Side-chain replacements in a minibinder against a DUF1254 protein

A tryptophan stood out at the target site, set on a strand among small alanines and valines, with a tyrosine-bearing loop nearby. The target was a DUF1254 domain-containing protein from Bacillota, possibly a single domain of it, and the binder was a helical protein of 89 residues. Nothing was measured at the bench: all structures and effects on binding came from computation.

Target sequence: MITYANITPEFKDVVTPNVDTVYCAAFLELSQKPVVLSVPDTDDRYYEVQMMDAYTNTFASVGRRTTGTKAGQFAIVGPDWKGVLPSGLKAIKSPTNTAWLVGRVLSKGSHDEEEARRILRQITLTALGHEPAYRKTG

Starting binder sequence: NNYSISAYTLIKLMEKYDSEEEARKALEEWKKEPEKMEKHRQIYEMIKGSEMEKFFLNKLKEEVEKLKDKYPDAEKAYENFLKFFKSLQ

Folding the sequences together gives this model.
């Protein structure tokens, strides 16, 4: 049984020896509520948030090669959720209630790593219903 | 030996297919894609020691409890995954 009161979905920054990319990861459980992915304007910097189902099949990608580098919000929705999303919030449907997210942001060498990490920290996950600020900007 | 790294995927395939034989056949097809196995190692290494670990393992155990009456090997797959997961880092 999963307890939602003390656990929220969050990306965890993962430092790797790969000098050209900084990473984060998240494990999502989507049976009760959608999770809203928020991404900043990355100023044309390459990034990707790869979304995988329980079987490691990629079902979506948010990033420079897909959705672009402008700021945006995306609701990640499980197959069993029956609610209604706020108007204008883009939906990404996961085939399974388990989803794995791996985020990566280009770092152009060690001198650029702090800026890449600053961008990475602006890639956030919030449970639906805790995002009143995004509605005020729409 | 990649059996333990693939044990999580076997559990998830048992949830998808109507028989253990079908799940194991699908697992063998999954194993033919070595990029997926490497991605799983990367993901588990990221989860190990993070705030996500307890949540992830508790959810997996819950799912195995639902499977064990139909799929006797589900508990063994869970135990093999735990051994692998504890060995990370």
């Amino acid at each position: 049984m999963i307890t939602y009161a003390n656990i929220t979905p969050e990306f965890k920054d993962v430092v790797t020896p790969n000098v050209d990319t900084v990473y984060c990861a998240a494990f999502l459980e989507l049976s009760q509520k959608p999770v809203v992915l928020s991404v900043p304007d990355t100023d044309d910097r390459y990034y990707e948030v790869q979304m995988m189902d329980a079987y490691t099949n990629t079902f979506a990608s948010v990033g420079r090669r897909t959705t672009g580098t402008k700021a945006g919000q995306f609701a990640i929705v499980g197959p069993d959720w029956k609610g209604v999303l706020p108007s204008g919030l883009k939906a990404i449907k996961s085939p399974t209630n388990t989803a794995w997210l791996v985020g990566r942001v280009l770092s152009k060498g060690s001198h650029d790593e702090e800026e890449a990490r600053r961008i990475l920290r602006q890639i956030t996950l919030t449970a639906l219903g805790h995002e009143p600020a995004y509605r005020k900007t729409g | 030996n990649n059996y333990s790294i693939s044990a999580y995927t076997l559990i998830k395939l048992m949830e998808k297919y109507d028989s253990e034989e079908e799940a194991r056949k699908a697992l063998e097809e999954w194993k033919k894609e070595p990029e997926k196995m490497e991605k799983h190692r990367q993901i588990y290494e990221m989860i190990k020691g993070s705030e996500m670990e307890k949540f992830f393992l508790n959810k997996l155990k819950e799912e195995v409890e639902k499977l064990k009456d139909k799929y006797p090997d589900a508990e063994k797959a869970y135990e093999n995954f735990l051994k692998f997961f504890k060995s990370l880092q």

Each variant carried one replacement and was compared with the parent, meaning the best design up to that point. The starting design was the first parent.

Replacing binder lysine 12 with valine, in helix 1, was predicted to impair binding severely. The lysine had rested against Ala54 and Tyr55 in a target loop, whereas the variant could not be placed on the target with confidence. A short, branched side chain probably lacked the reach of lysine, whose methylene groups can lie along an aromatic ring.

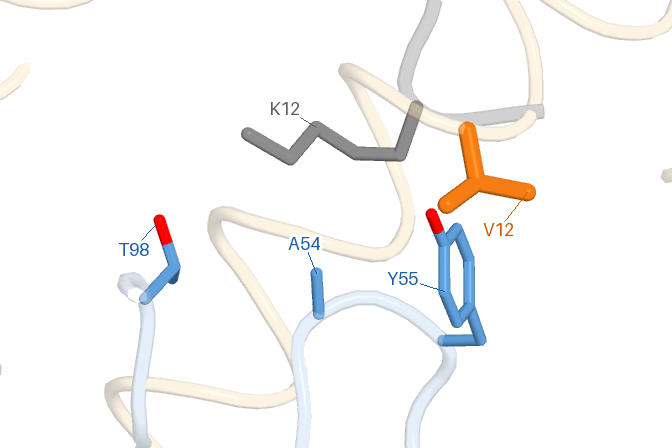
Lysine 12 to valine, laid onto the parent's pose near target Ala54, Tyr55 and Thr98, with the old side chain gray, the new one orange and target residues blue. Dashes in these pictures mark polar contacts in a single prediction; the description keeps to bonds found in a majority of the models.

Glutamate 62 to tyrosine, in binder helix 4, was predicted to be strongly deleterious. The glutamate had only grazed target Met1, yet no reliable binding pose emerged once it was replaced. So faint a contact did not explain the size of the loss.

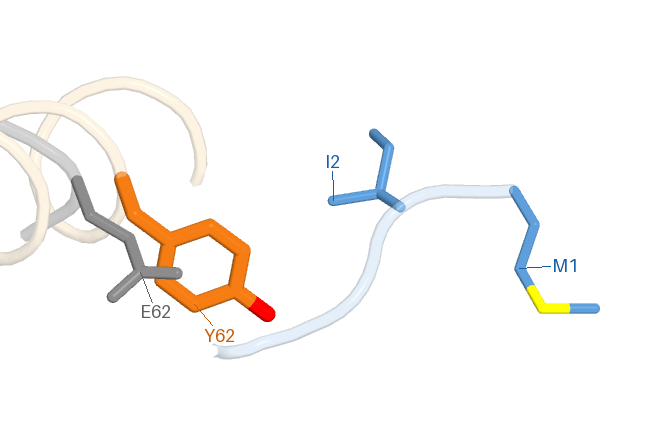
Glutamate 62 to tyrosine, with target Met1 and Ile2.

Changing leucine 13 to tryptophan in helix 1 was also predicted to impair binding greatly. Leucine had sat against target Tyr55, and with tryptophan the arrangement of the complex became uncertain. The indole may have been too bulky for the space between the helix and that loop.

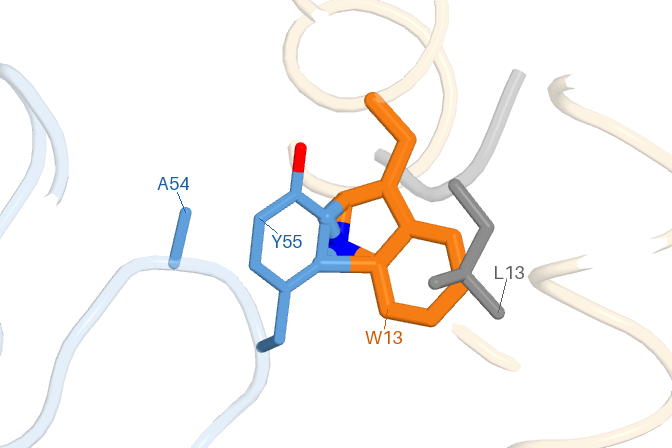
Leucine 13 to tryptophan, with target Ala54 and Tyr55.

Binder phenylalanine 55 to asparagine, in helix 4, brought a large predicted loss of binding. The ring had covered target Ile7, Phe27 and Glu29, while asparagine only brushed Glu29. Binder Met46 also lost contact with target Tyr23. A small polar amide was presumably a poor cover for this largely nonpolar patch.

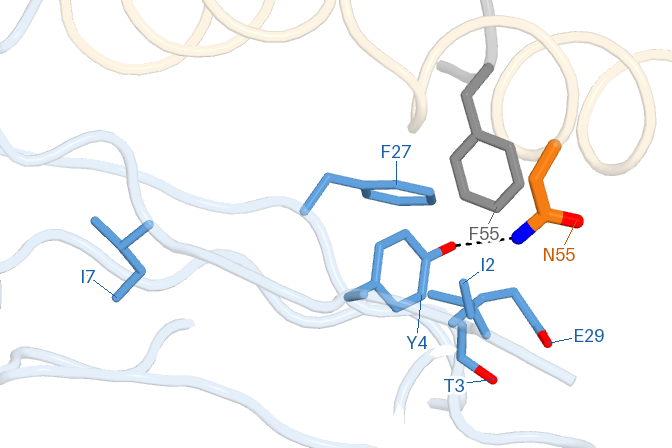
Phenylalanine 55 to asparagine, with target residues including Ile7, Phe27 and Glu29.

Tryptophan 30 to glutamine, in helix 2, was predicted to be deleterious. The tryptophan had hydrogen-bonded to target Thr56 and the backbone of Tyr55, but glutamine kept only a faint contact with Tyr55. Helix 1 gained contacts with target Tyr55, Thr98 and Trp100, while binder Phe55 and Lys59 left target Glu29. Glutamine can donate hydrogen bonds too, so the rigid indole may have mattered for holding a donor in place.

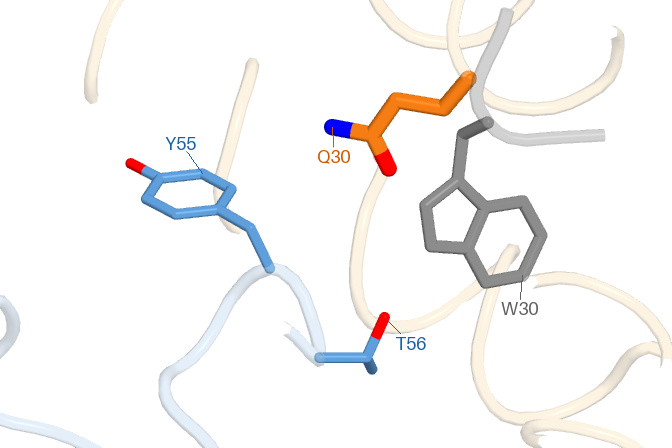
Tryptophan 30 to glutamine, with target Tyr55 and Thr56.

The variant with lysine 59 changed to methionine, in helix 4, was predicted to bind far more weakly. Lysine had lain against target Glu29, and without it no dependable pose was found. Methionine is similar in length but uncharged, which suggested that a positive charge beside the glutamate was useful, although no salt bridge had been identified.

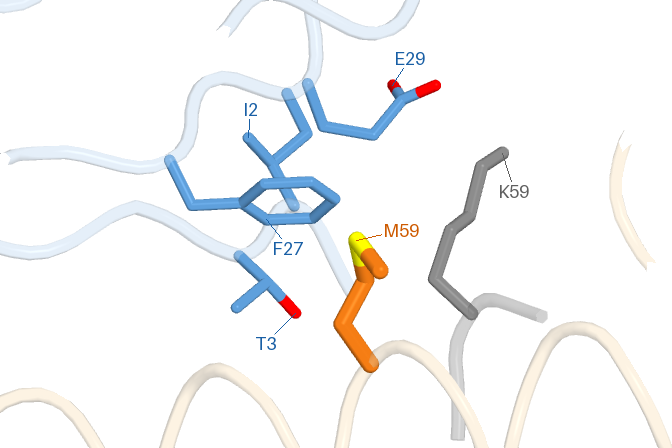
Lysine 59 to methionine, with target residues including Phe27 and Glu29.

Methionine 46 to glutamate, in helix 3, was predicted to be highly deleterious. Methionine had nestled against Val14, Tyr23 and Ala25 on the target's strands, and the variant had no well-defined position on the target. Burying a carboxylate against these mostly nonpolar side chains would probably have cost too much in lost hydration.

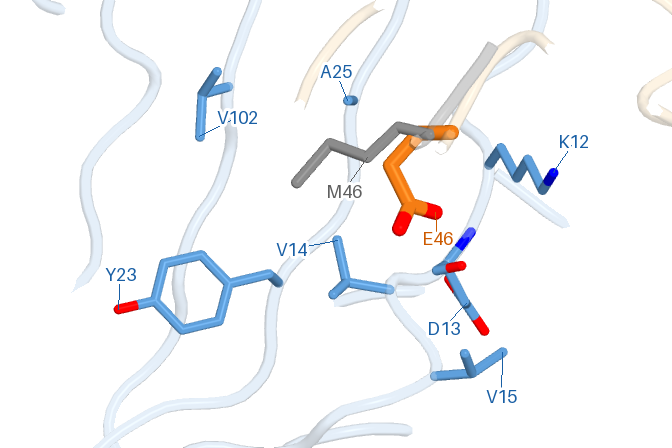
Methionine 46 to glutamate, with target residues including Val14, Tyr23, Ala25 and Val102.

Replacing binder phenylalanine 55 with glutamate was predicted to impair binding. Of the ring's contacts with target Ile7, Phe27 and Glu29, only a light touch on Phe27 remained, and binder Trp30 lost its hydrogen bond to target Thr56. The penalty was smaller than with asparagine despite the nearby negative charge of Glu29, so the shared problem seemed to be loss of the ring.

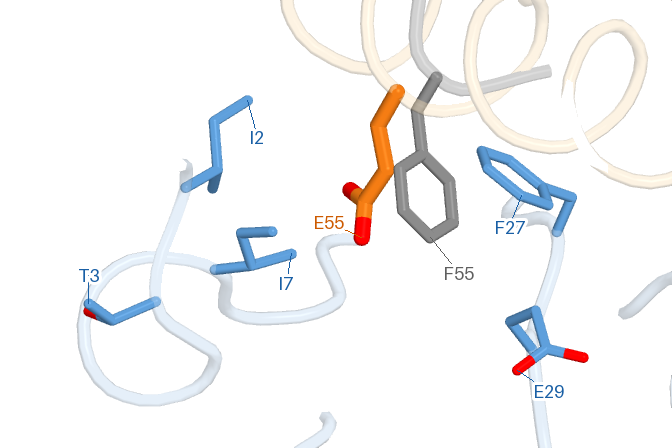
Phenylalanine 55 to glutamate, with target residues including Ile7, Phe27 and Glu29.

Glutamate 62 to valine was predicted to weaken binding greatly. The marginal contact with target Met1 disappeared, and binder Lys59 gained one with target Phe27. Again the contacts gave no clear reason. Since both tyrosine and valine fared badly, the glutamate may have contributed through its charge or by supporting helix 4. The starting design remained the parent.

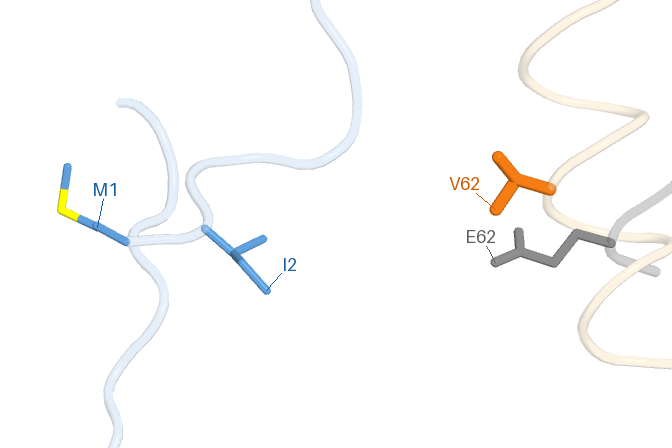
Glutamate 62 to valine, with target Met1 and Ile2.

Binder methionine 52 to glutamine, in helix 4, was predicted to improve binding. Methionine had touched target Lys12 and Ala26. Glutamine kept the Ala26 contact and added a hydrogen bond to the backbone of target Phe27, although the bond from binder Trp30 to target Thr56 was lost. The amide probably satisfied an exposed backbone group on the strand, which methionine was poorly suited to do. This variant became the parent.

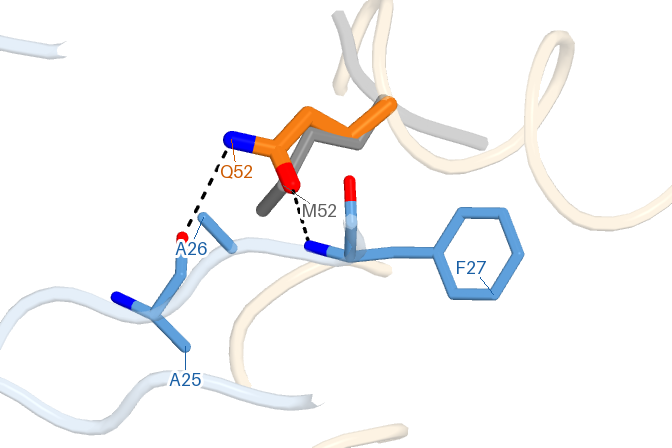
Methionine 52 to glutamine, with the old binder laid onto the new pose near target Ala25, Ala26 and Phe27.

On that background, binder lysine 12 to isoleucine was predicted to be deleterious. In this parent the lysine touched target Ala54 and Tyr55 and also hydrogen-bonded to Thr98, whereas isoleucine held only Tyr55. Binder Tyr8 took up a bond to Thr98 and Lys36 gained one to the Tyr55 backbone, while binder Phe55 lost target Glu29. As with valine, the missing length and polar tip were the likely causes.

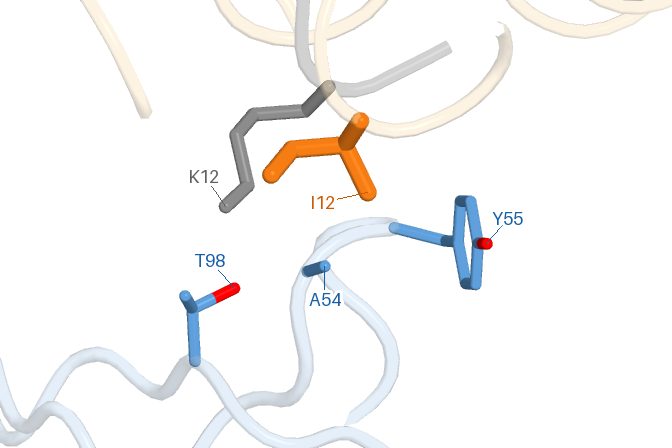
Lysine 12 to isoleucine, with target Ala54, Tyr55 and Thr98.

Leucine 13 to isoleucine was predicted to be neutral, and the parent was kept. Both side chains leaned on target Tyr55, but the binder shifted. Its Ile5 reached target Trp100 and its Tyr8 reached Phe27 and Thr98, while its Lys12, Lys39 and Tyr44 lost contacts. Set beside the tryptophan result, this suggested room for a medium-sized aliphatic residue.

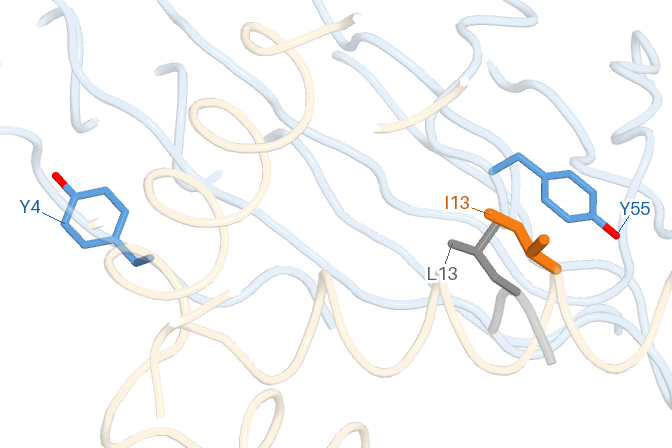
Leucine 13 to isoleucine, with target Tyr4 and Tyr55.

Changing isoleucine 43 to tyrosine, in helix 3, was predicted to impair binding. Isoleucine had fitted against target Trp100 and Val102. Tyrosine spread over Ala25, Ala26, Phe27 and Trp100 and hydrogen-bonded to the Phe27 backbone. However, the pose moved, with binder Met46 losing target Tyr23 and binder Ile47 losing Trp100. The larger ring apparently made its contacts at the expense of its neighbours.

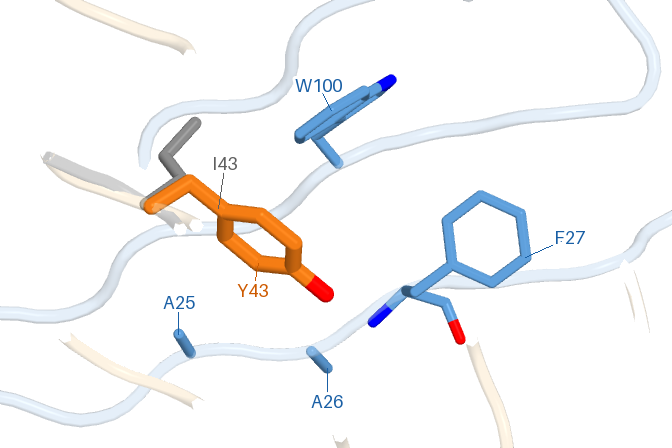
Isoleucine 43 to tyrosine, with the old binder laid onto the new pose near target Ala25, Ala26, Phe27 and Trp100.

Threonine 9 to isoleucine, in helix 1, was predicted to be beneficial. Threonine had made no consistent target contact, and isoleucine only skimmed target Ala54 and Thr56. Elsewhere, binder His40 gained contact with target Trp100 and Met46 with Val102, while binder Lys12 lost Ala54. The benefit may have been indirect, with the more hydrophobic residue helping to seat helix 3. This variant, which retained Gln52, became the parent.

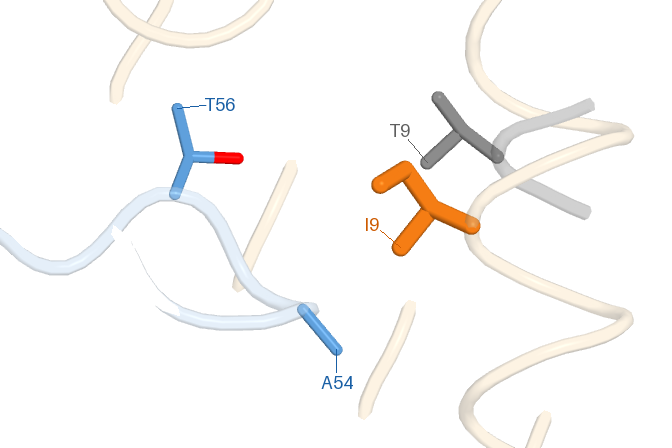
Threonine 9 to isoleucine, with target Ala54 and Thr56.

Replacing tyrosine 44 with phenylalanine, in helix 3, was predicted to improve binding. Either ring lay against target Trp100. With the hydroxyl gone, binder His40 switched its hydrogen bond from target Thr56 to Trp100, binder Ile47 reached target Ala26, and Gln52 settled against target Phe27. A fully nonpolar ring may have allowed a closer fit around the tryptophan. Phe44 was carried forward with Ile9 and Gln52 in the new parent.

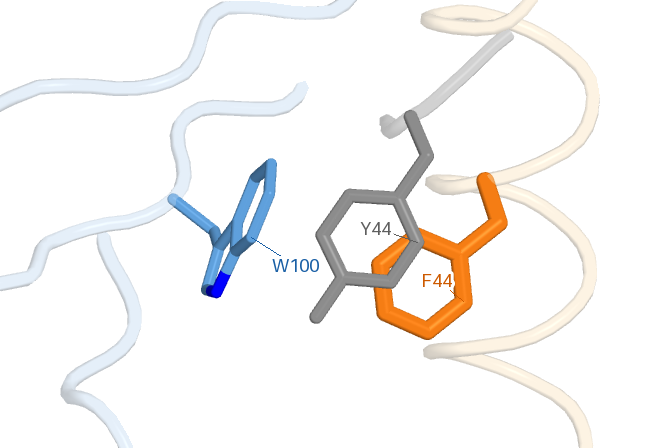
Tyrosine 44 to phenylalanine, with target Trp100.

Binder lysine 12 to arginine left predicted binding essentially unchanged. Like lysine in this parent, arginine lay against target Tyr55 and Thr98, hydrogen-bonded to Thr98, and bonded to Tyr55 through its own backbone. Binder Glu63 also came close to the like-charged target Glu29. A long, basic side chain appeared to supply what valine and isoleucine had lacked, but arginine offered no advantage and lysine stayed.

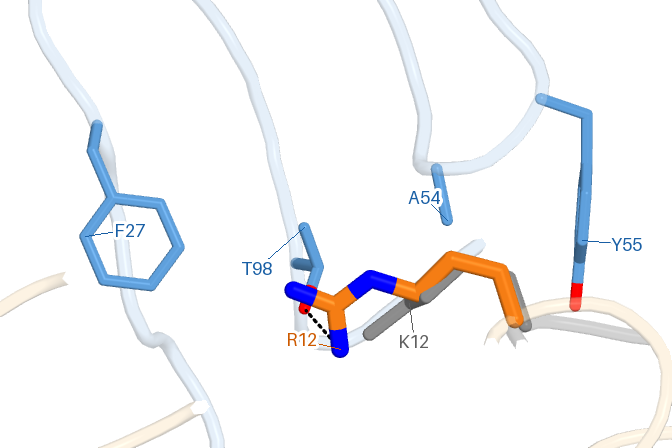
Lysine 12 to arginine, with target Phe27, Ala54, Tyr55 and Thr98.

Serine 50 to glutamate, in the loop between helices 3 and 4, was predicted to be neutral. Serine had touched target Lys12, but glutamate formed no lasting contact, despite its opposite charge to the lysine. Binder Tyr8 gained a hydrogen bond to target Trp100 and Gln52 one to the Ala25 backbone. Meanwhile, Ile47 and Gln52 lost their packing on target Ala26, and Gln52 on Phe27. These shifts seemed to cancel out, and serine was kept.

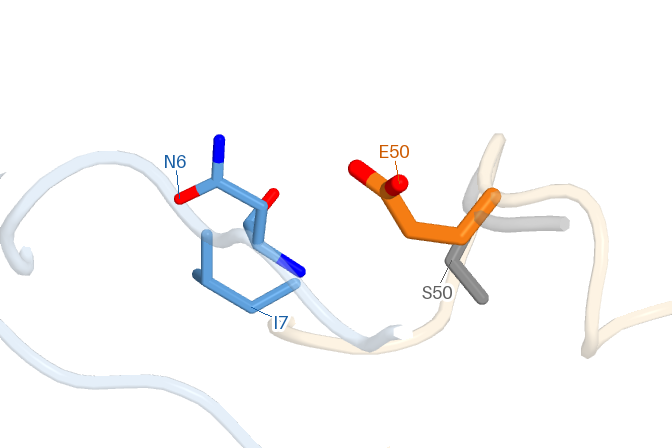
Serine 50 to glutamate, with the old binder laid onto the new pose near target Asn6 and Ile7.

The best design overall combined threonine 9 to isoleucine, tyrosine 44 to phenylalanine and methionine 52 to glutamine. It was predicted to bind far better than the starting design, and its interface was modelled with confidence.

Final binder sequence: NNYSISAYILIKLMEKYDSEEEARKALEEWKKEPEKMEKHRQIFEMIKGSEQEKFFLNKLKEEVEKLKDKYPDAEKAYENFLKFFKSLQ

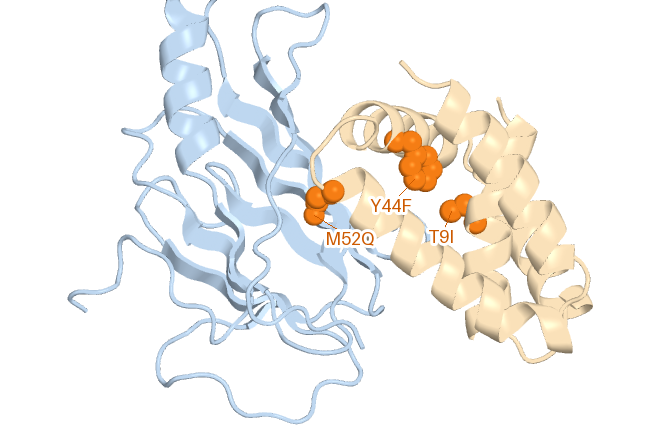
The whole final complex, with the target pale blue, the binder pale orange and side chains that differ from the start shown as orange spheres.

Taken together, the predictions favored a close, largely nonpolar cover for target Trp100 and the adjoining strands. Binder His40, Ile43, Phe44, Ile47 and Phe56 surrounded the tryptophan, while Met46 lay across target Val14, Tyr23, Ala25 and Val102. Position 43 suited a compact aliphatic residue, position 44 a ring without a hydroxyl, and position 46 an uncharged, hydrophobic chain. Along target Phe27 and Glu29, the preferred set was an amide at binder position 52 to meet the backbone, an aromatic ring at 55 and a positive charge at 59.

Around the target's Tyr55 loop, the predictions favored lysine or arginine at binder position 12, leucine or isoleucine at 13, tryptophan at 30 and isoleucine over threonine at 9. They argued against short branched residues at 12, bulky rings at 13 or 43, glutamate at 46, and asparagine or glutamate at 55. Glu62 was also best left in place, even though it hardly met the target.